# Side-chain swaps in a minibinder against a PTS EIIB domain

The target was a PTS EIIB type-2 domain-containing protein.

Target sequence: MKILAVCGFGVGSSMVLKMSIDKVVKELGVKATVENTDLSTAKATQADVYFTSNELLPELKASVTSPVYPIKKYMDTEEVKQQLETFLAEKGV

Starting binder: SSPEARELIRSLKARRALLEIVRGGKALGYSASEIAHYVSKPSYAAAVEFVRRMLAGDDEEQDRLIAEWLRYVAERNPRQRRKLLRWARRN

Here is the predicted structure of the unmutated complex.
Amino acid sequence: MKILAVCGFGVGSSMVLKMSIDKVVKELGVKATVENTDLSTAKATQADVYFTSNELLPELKASVTSPVYPIKKYMDTEEVKQQLETFLAEKGV
Amino acid sequence: SSPEARELIRSLKARRALLEIVRGGKALGYSASEIAHYVSKPSYAAAVEFVRRMLAGDDEEQDRLIAEWLRYVAERNPRQRRKLLRWARRN
């Protein structure tokens, strides 16, 4: 499973989102590759799911075919966990 | 030193990114050795020491450490240097 963490406000912010997702993936025992990237690269990159900010959600969702979920507080691992669990339930995983 | 190395060293966005990674990792409960995995890695041992000093330092020490780290990366990791510059130029 490939997960993209997308933030347009700096490489540091997208990395922190990746760090949050990495922690949740390990906690849940999910087999996933998590990568951080900018919006332009994300729009050209196929992934199973995207996590991004509310600000970037409409543009990213319009540009990709896989599900896109917002994260309001990128260091909130419970929010990240809830969104990932929602995605897994929707895919039957 | 190369023009790209000098550009990275002076990048306020690259400096902010390093600060965000270290502080965000601490807030997430990551150890210094775990945070070091998310920082550029010309040497993992150097990255761990950098992060440990960042976590112990005040704002002035952190600014100095970041400047030293960016110079280290810019001179020894051309691939990571180009990645960070691409991000800084776009954001």

All structures and changes in binding were computed, and none was checked by measurement.

## Binder helix 2 and the flanking aromatic residues

The first variant combined E20V and G24M in binder helix 2. E20 had rested on target G12 and hydrogen-bonded to the S13 backbone, while G24 grazed target V16 and M75. The pair came out far behind the start in the prediction. No reliable complex emerged, possibly because valine cannot make that hydrogen bond or because methionine crowded the interface.

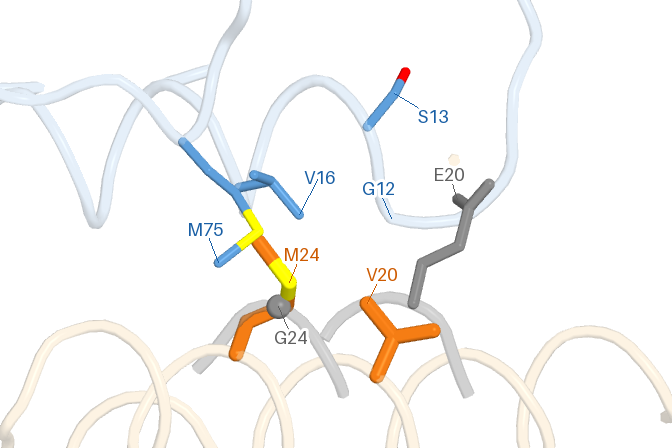
E20V and G24M, with old side chains in gray, new ones in orange, and target G12, S13, V16 and M75 in blue. Only one of the repeated predictions is pictured each time, with dashes for its possible hydrogen bonds; the text counts only contacts that most of the models share.

I21F replaced an isoleucine that lay against target M15. The calculation strongly disfavored this swap. The binder could not be placed with confidence, suggesting that a rigid ring fitted the site poorly.

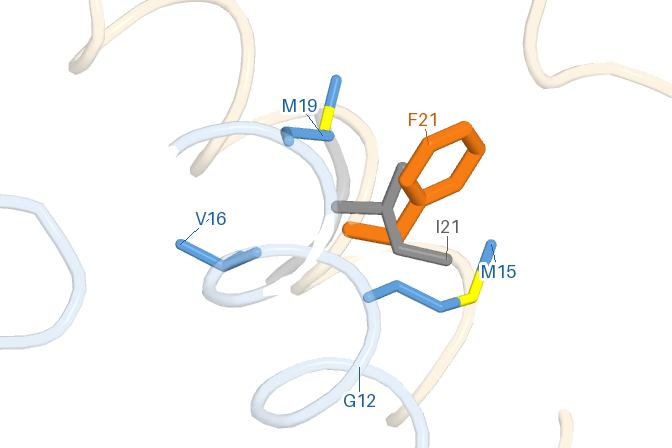
I21F beside target G12, M15, V16 and M19.

A17W, Y30N and W87N were tried together. A17 had touched target V11, Y30 had contacted target M19 and K23, and W87 had covered target G10, V11, S14, T37 and D38. The variant scored far below the start. All three new side chains merely brushed the target, so lost packing was a likely cause, though no single swap could be blamed.

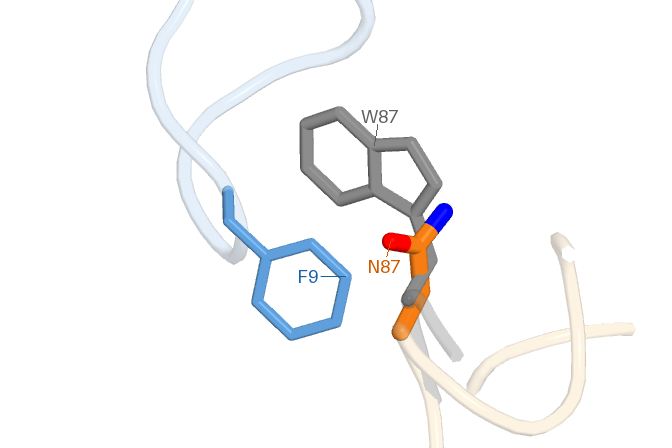
W87N near target F9, with the old binder laid onto the new pose.

E20Q and G25N altered the glutamate bonded to the target S13 backbone and a glycine just touching target M19. This variant was expected to be a much weaker binder than the start. Its pose was uncertain; either the lost charge or the added bulk at position 25 may have been responsible.

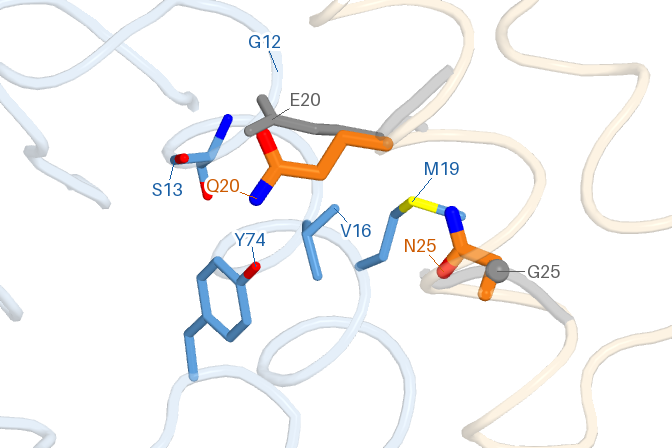
E20Q and G25N laid onto the earlier pose, near target G12, S13, V16 and M19.

Y30F and W87M changed the tyrosine hydrogen-bonded to the target M19 backbone and the tryptophan spanning target V11 and its surroundings. The variant scored about level with the start and was not kept. F30 lost the hydrogen bond but still lay against target M19 and K23, while M87 held only target V11. Neither the hydroxyl nor the large indole ring appeared essential.

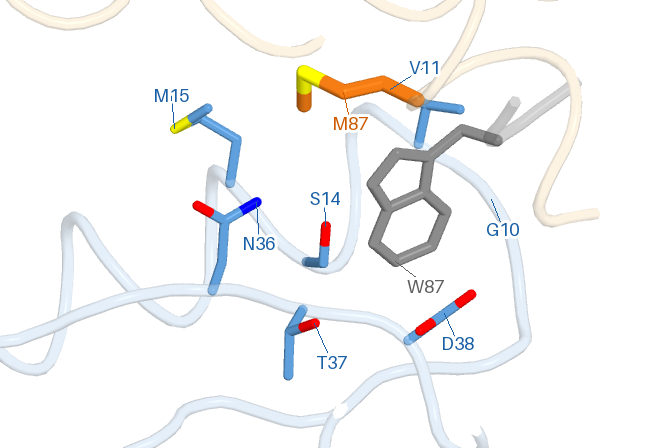
W87M with target G10, V11, S14, T37 and D38.

W87M, at the same site beside target V11, was next paired with Y38G. Binder Y38 had packed against target M15, K18 and M19 and hydrogen-bonded to D22. The prediction put this variant far behind the start. It had no dependable pose, and since W87M had been tolerated alongside Y30F, removal of the Y38 side chain was the likelier cause.

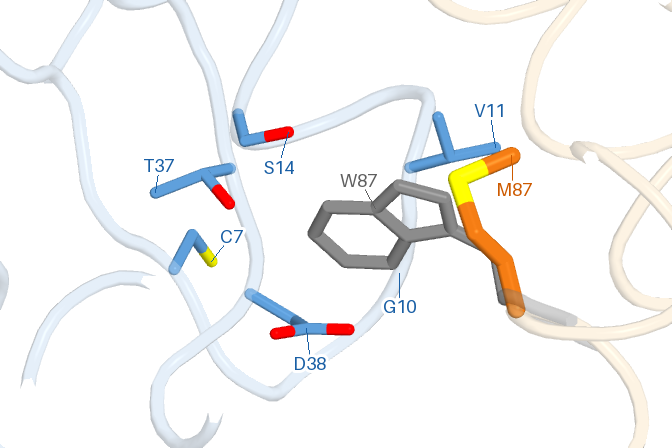
W87M laid onto the earlier pose, near target G10, V11, S14 and D38.

I21L and R90K changed the isoleucine on target M15 and an arginine that packed and formed a salt bridge with target D38. The pair was heavily disfavored by the calculation. L21 reached target M15 and M19, and K90 kept the salt bridge without the packing. These modest differences did not explain so large a drop.

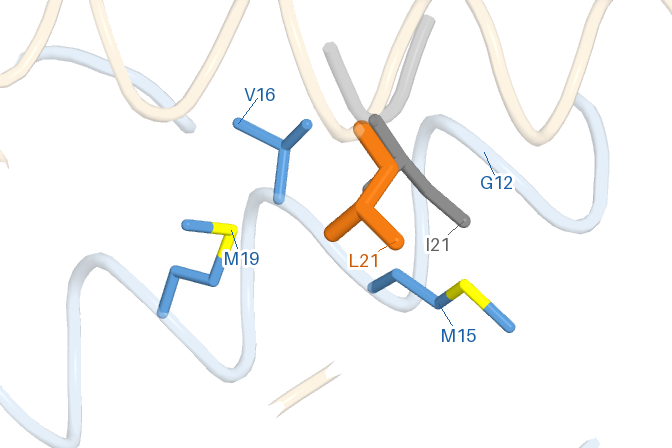
I21L among target G12, M15, V16 and M19.

## Binder helix 6 and target V11

W87T put a small polar residue in place of the tryptophan covering target G10, V11, S14, T37 and D38. It came out ahead in the prediction and became the best design so far. T87 touched target G10 and hydrogen-bonded to the V11 backbone. Binder K83 gained packing against target V11 and binder R86 a salt bridge to target D38, while binder N91 left target G10. The smaller side chain may have let helix 6 settle more favorably.

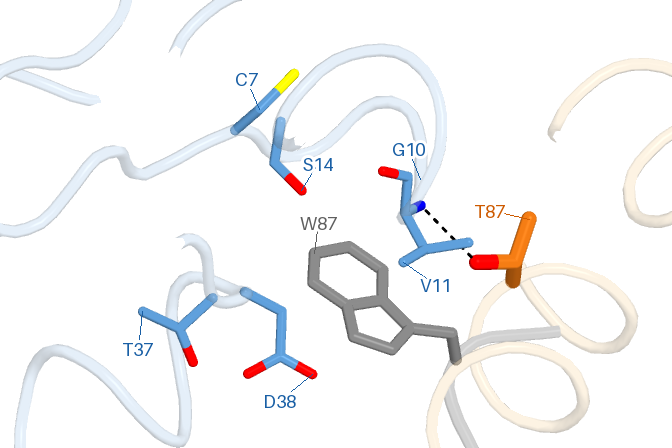
W87T with target G10, V11, S14, T37 and D38.

## The target helix from M15 to K23

The next variant combined L28I, G57A and T87Q. L28 had touched target M19, S20 and M75, with a backbone hydrogen bond to K23; T87 had engaged target G10 and V11; G57 had no steady contact. The variant scored above the best design so far, and all three swaps were carried forward. I28 kept the leucine's packing and traded the hydrogen bond for packing against target K23. Binder I21 gained target M19, binder A27 gained target M75, and binder Y30 bonded to the target K23 backbone. Q87 lay on target V11, but binder K83, L84 and R86 lost contacts. A closer fit around helix 2 may have outweighed those losses, although no swap was isolated.

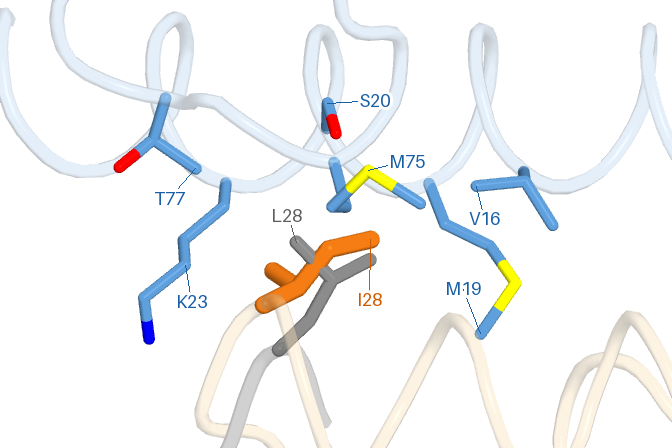
L28I with target M19, S20, K23 and M75.

A17V and Y30R replaced an alanine grazing target G12 and the tyrosine now packed and hydrogen-bonded against target M19 and K23. The result was expected to bind far more weakly than the best design so far. No convincing pose was found. Flexible arginine may have been a poor substitute for the ring, or valine too bulky.

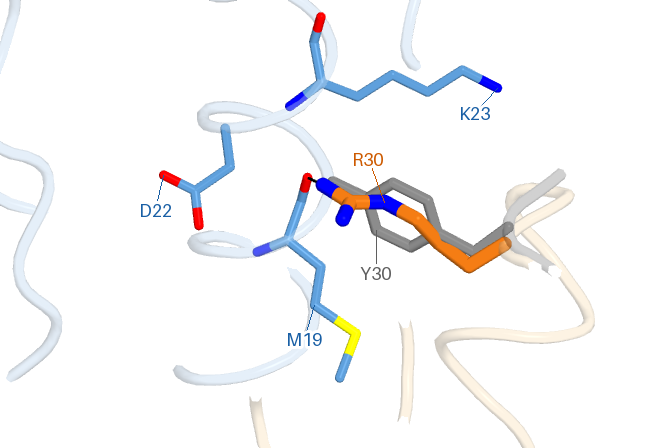
Y30R beside target M19, D22 and K23.

I28W, Y30N and Y38N changed three residues surrounding target M19 and reaching, between them, from target M15 to K23. The calculation strongly disfavored the combination. The binding geometry was unresolved, plausibly because two rings had given way to short polar groups while position 28 grew much larger.

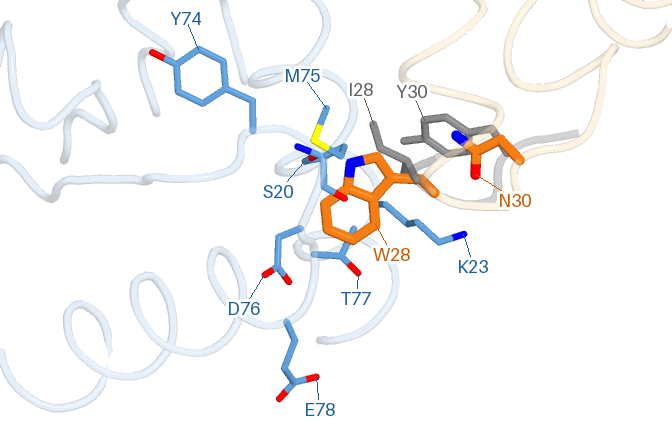
I28W and Y30N laid onto the earlier pose, near target S20, K23 and M75.

A17I, G25L and I28K followed. A17 and G25 had lightly touched target G12 and M19, respectively, and I28 had sat against target M19, S20, K23 and M75. This variant scored far below the best design so far. It could not be positioned reliably, perhaps because of crowding at the two small positions or a positive charge beside target K23.

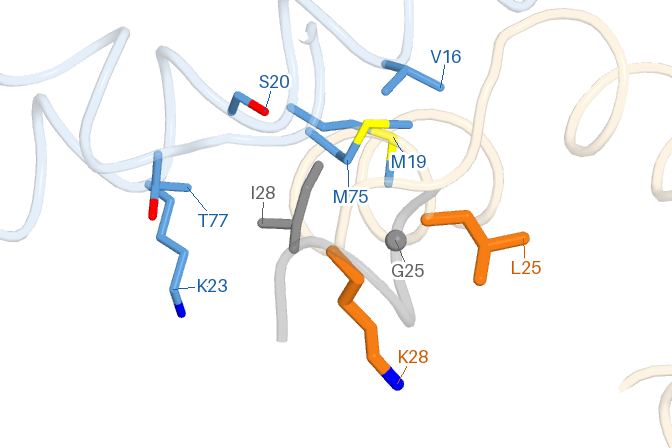
I28K and G25L laid onto the earlier pose, near target M19, S20, K23 and M75.

I28L, Y44G and I66A restored leucine at the site between target M19 and M75 and shortened two residues with no steady target contact. The variant came out behind in the prediction. L28 again made a backbone hydrogen bond to target K23 instead of packing against it. That change, or weaker support within the binder's fold, could have accounted for the decline.

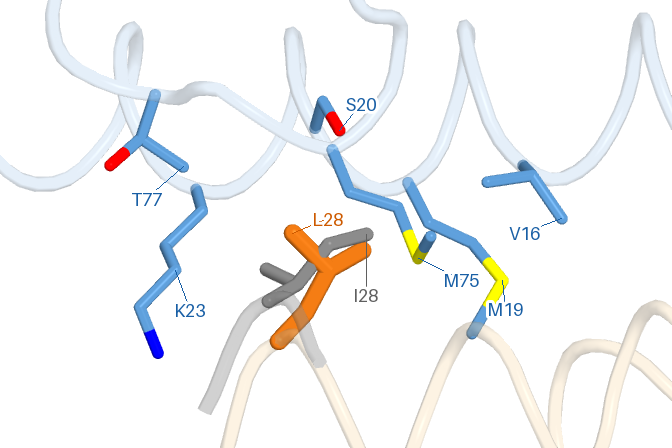
I28L with target M19, S20, K23 and M75.

I21Y replaced the isoleucine now touching target M15 and M19. A much weaker binder was predicted. Y21 retained only target M15, and binder Y38 lost its packing against target K18. Together with the phenylalanine and leucine variants, this suggested that the site suited the compact, β-branched shape of isoleucine.

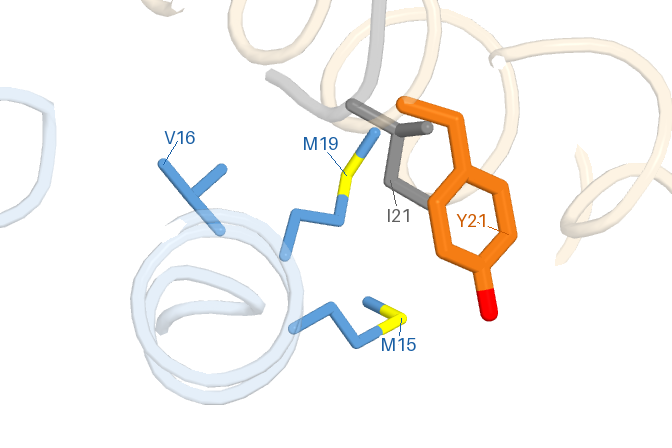
I21Y beside target M15, V16 and M19.

I21Y was then combined with Y38Q and R90Q. I21 and Y38 had shared target M15 and M19, Y38 also reached target K18 and D22, and R90 grazed target D38. The variant fell far behind in the prediction. It gave no trustworthy complex; I21Y alone had been costly, and losing the Y38 ring probably added to the damage.

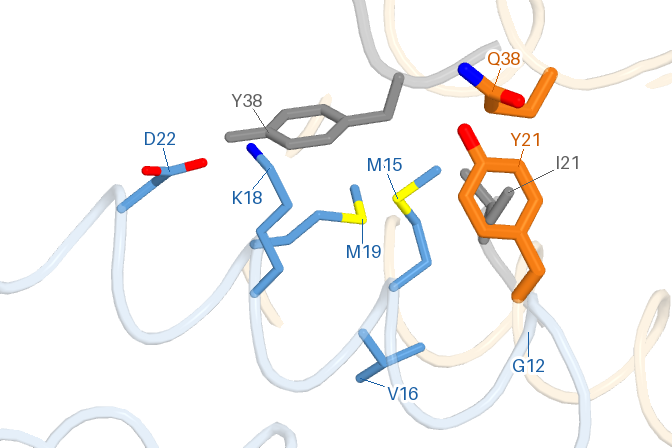
I21Y and Y38Q with target M15, K18, M19 and D22.

## Positions outside the contact surface

I66A, tested alone, shortened a helix 5 residue that made no lasting target contact. It scored about the same as the best design so far and was not retained. A66 also stayed off the target. The earlier decline with I28L, Y44G and I66A therefore more likely involved one or both of the other swaps.

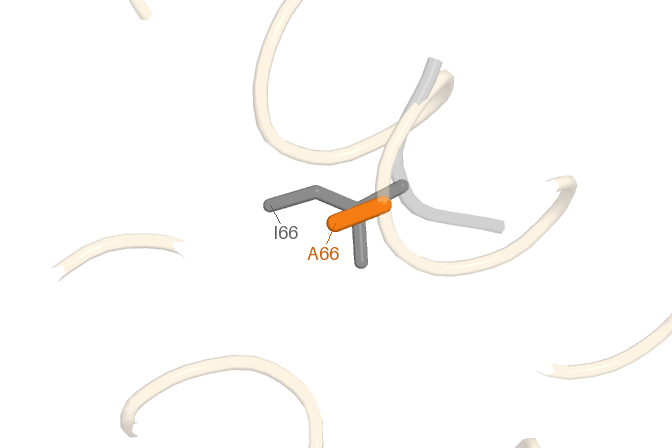
I66A, with no target residue close enough to be drawn.

I9A and S40P changed a helix 1 residue and a loop residue, neither in steady contact with the target. The calculation favored this variant, which became the best design so far. Neither new residue engaged the target, so contacts did not explain the gain. Proline may have stiffened the loop near binder Y38, but the swaps were not tested separately.

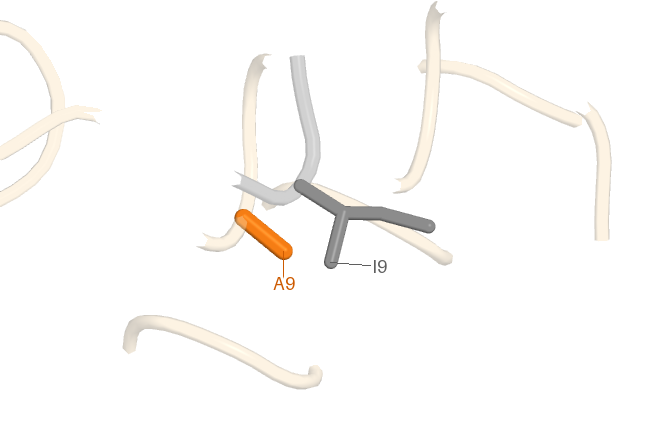
I9A, with no target residue near enough to be shown.

## Binder Y38 and target D22

Y38F removed the hydroxyl from the tyrosine that lay on target M15, K18 and M19 and hydrogen-bonded to D22. It scored below the best design so far and was dropped. F38 preserved the packing but lost the hydrogen bond, suggesting that the hydroxyl contributed in its own right.

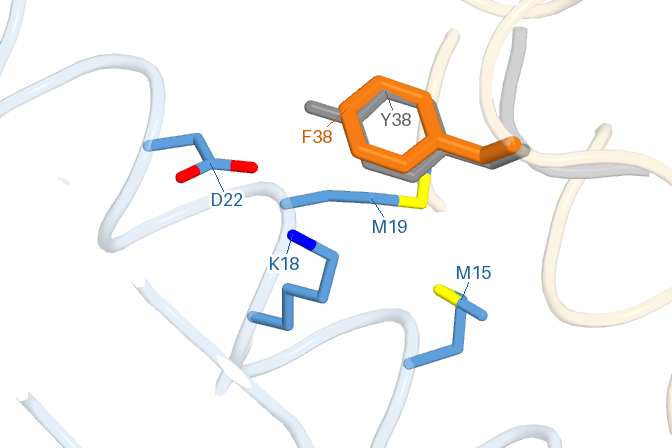
Y38F with target M15, K18, M19 and D22.

## The interface as a whole

The best design overall carried I9A, L28I, S40P, G57A and W87Q, and came out far ahead of the start in the prediction, with a confidently modelled interface.

Final binder: SSPEARELARSLKARRALLEIVRGGKAIGYSASEIAHYVPKPSYAAAVEFVRRMLAADDEEQDRLIAEWLRYVAERNPRQRRKLLRQARRN

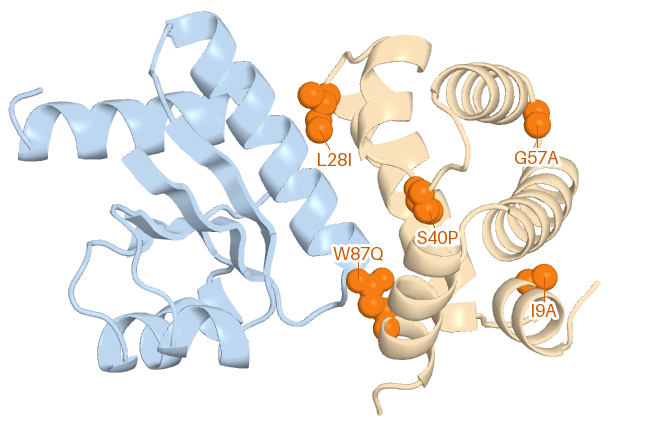
The final complex, with the target in pale blue, the binder in pale orange and side chains that differ from the start as orange spheres.

The predictions favored close hydrophobic packing around target M15, M19 and M75, bordered by hydrogen bonds. The clearest preferences were isoleucine at binder position 21 and tyrosine at 38, where it could bond to target D22. Combined swaps gave less direct support for isoleucine at binder position 28, an aromatic ring at 30, and glutamate at 20 facing the target S13 backbone.

Near target V11, threonine was favored over tryptophan at binder position 87, and the best design carried glutamine there, with binder R90 forming a salt bridge to target D38. The calculations disfavored rings at binder position 21, along with combinations that enlarged binder A17, G24 or G25, put tryptophan or lysine at 28, or removed the rings at 30 or 38.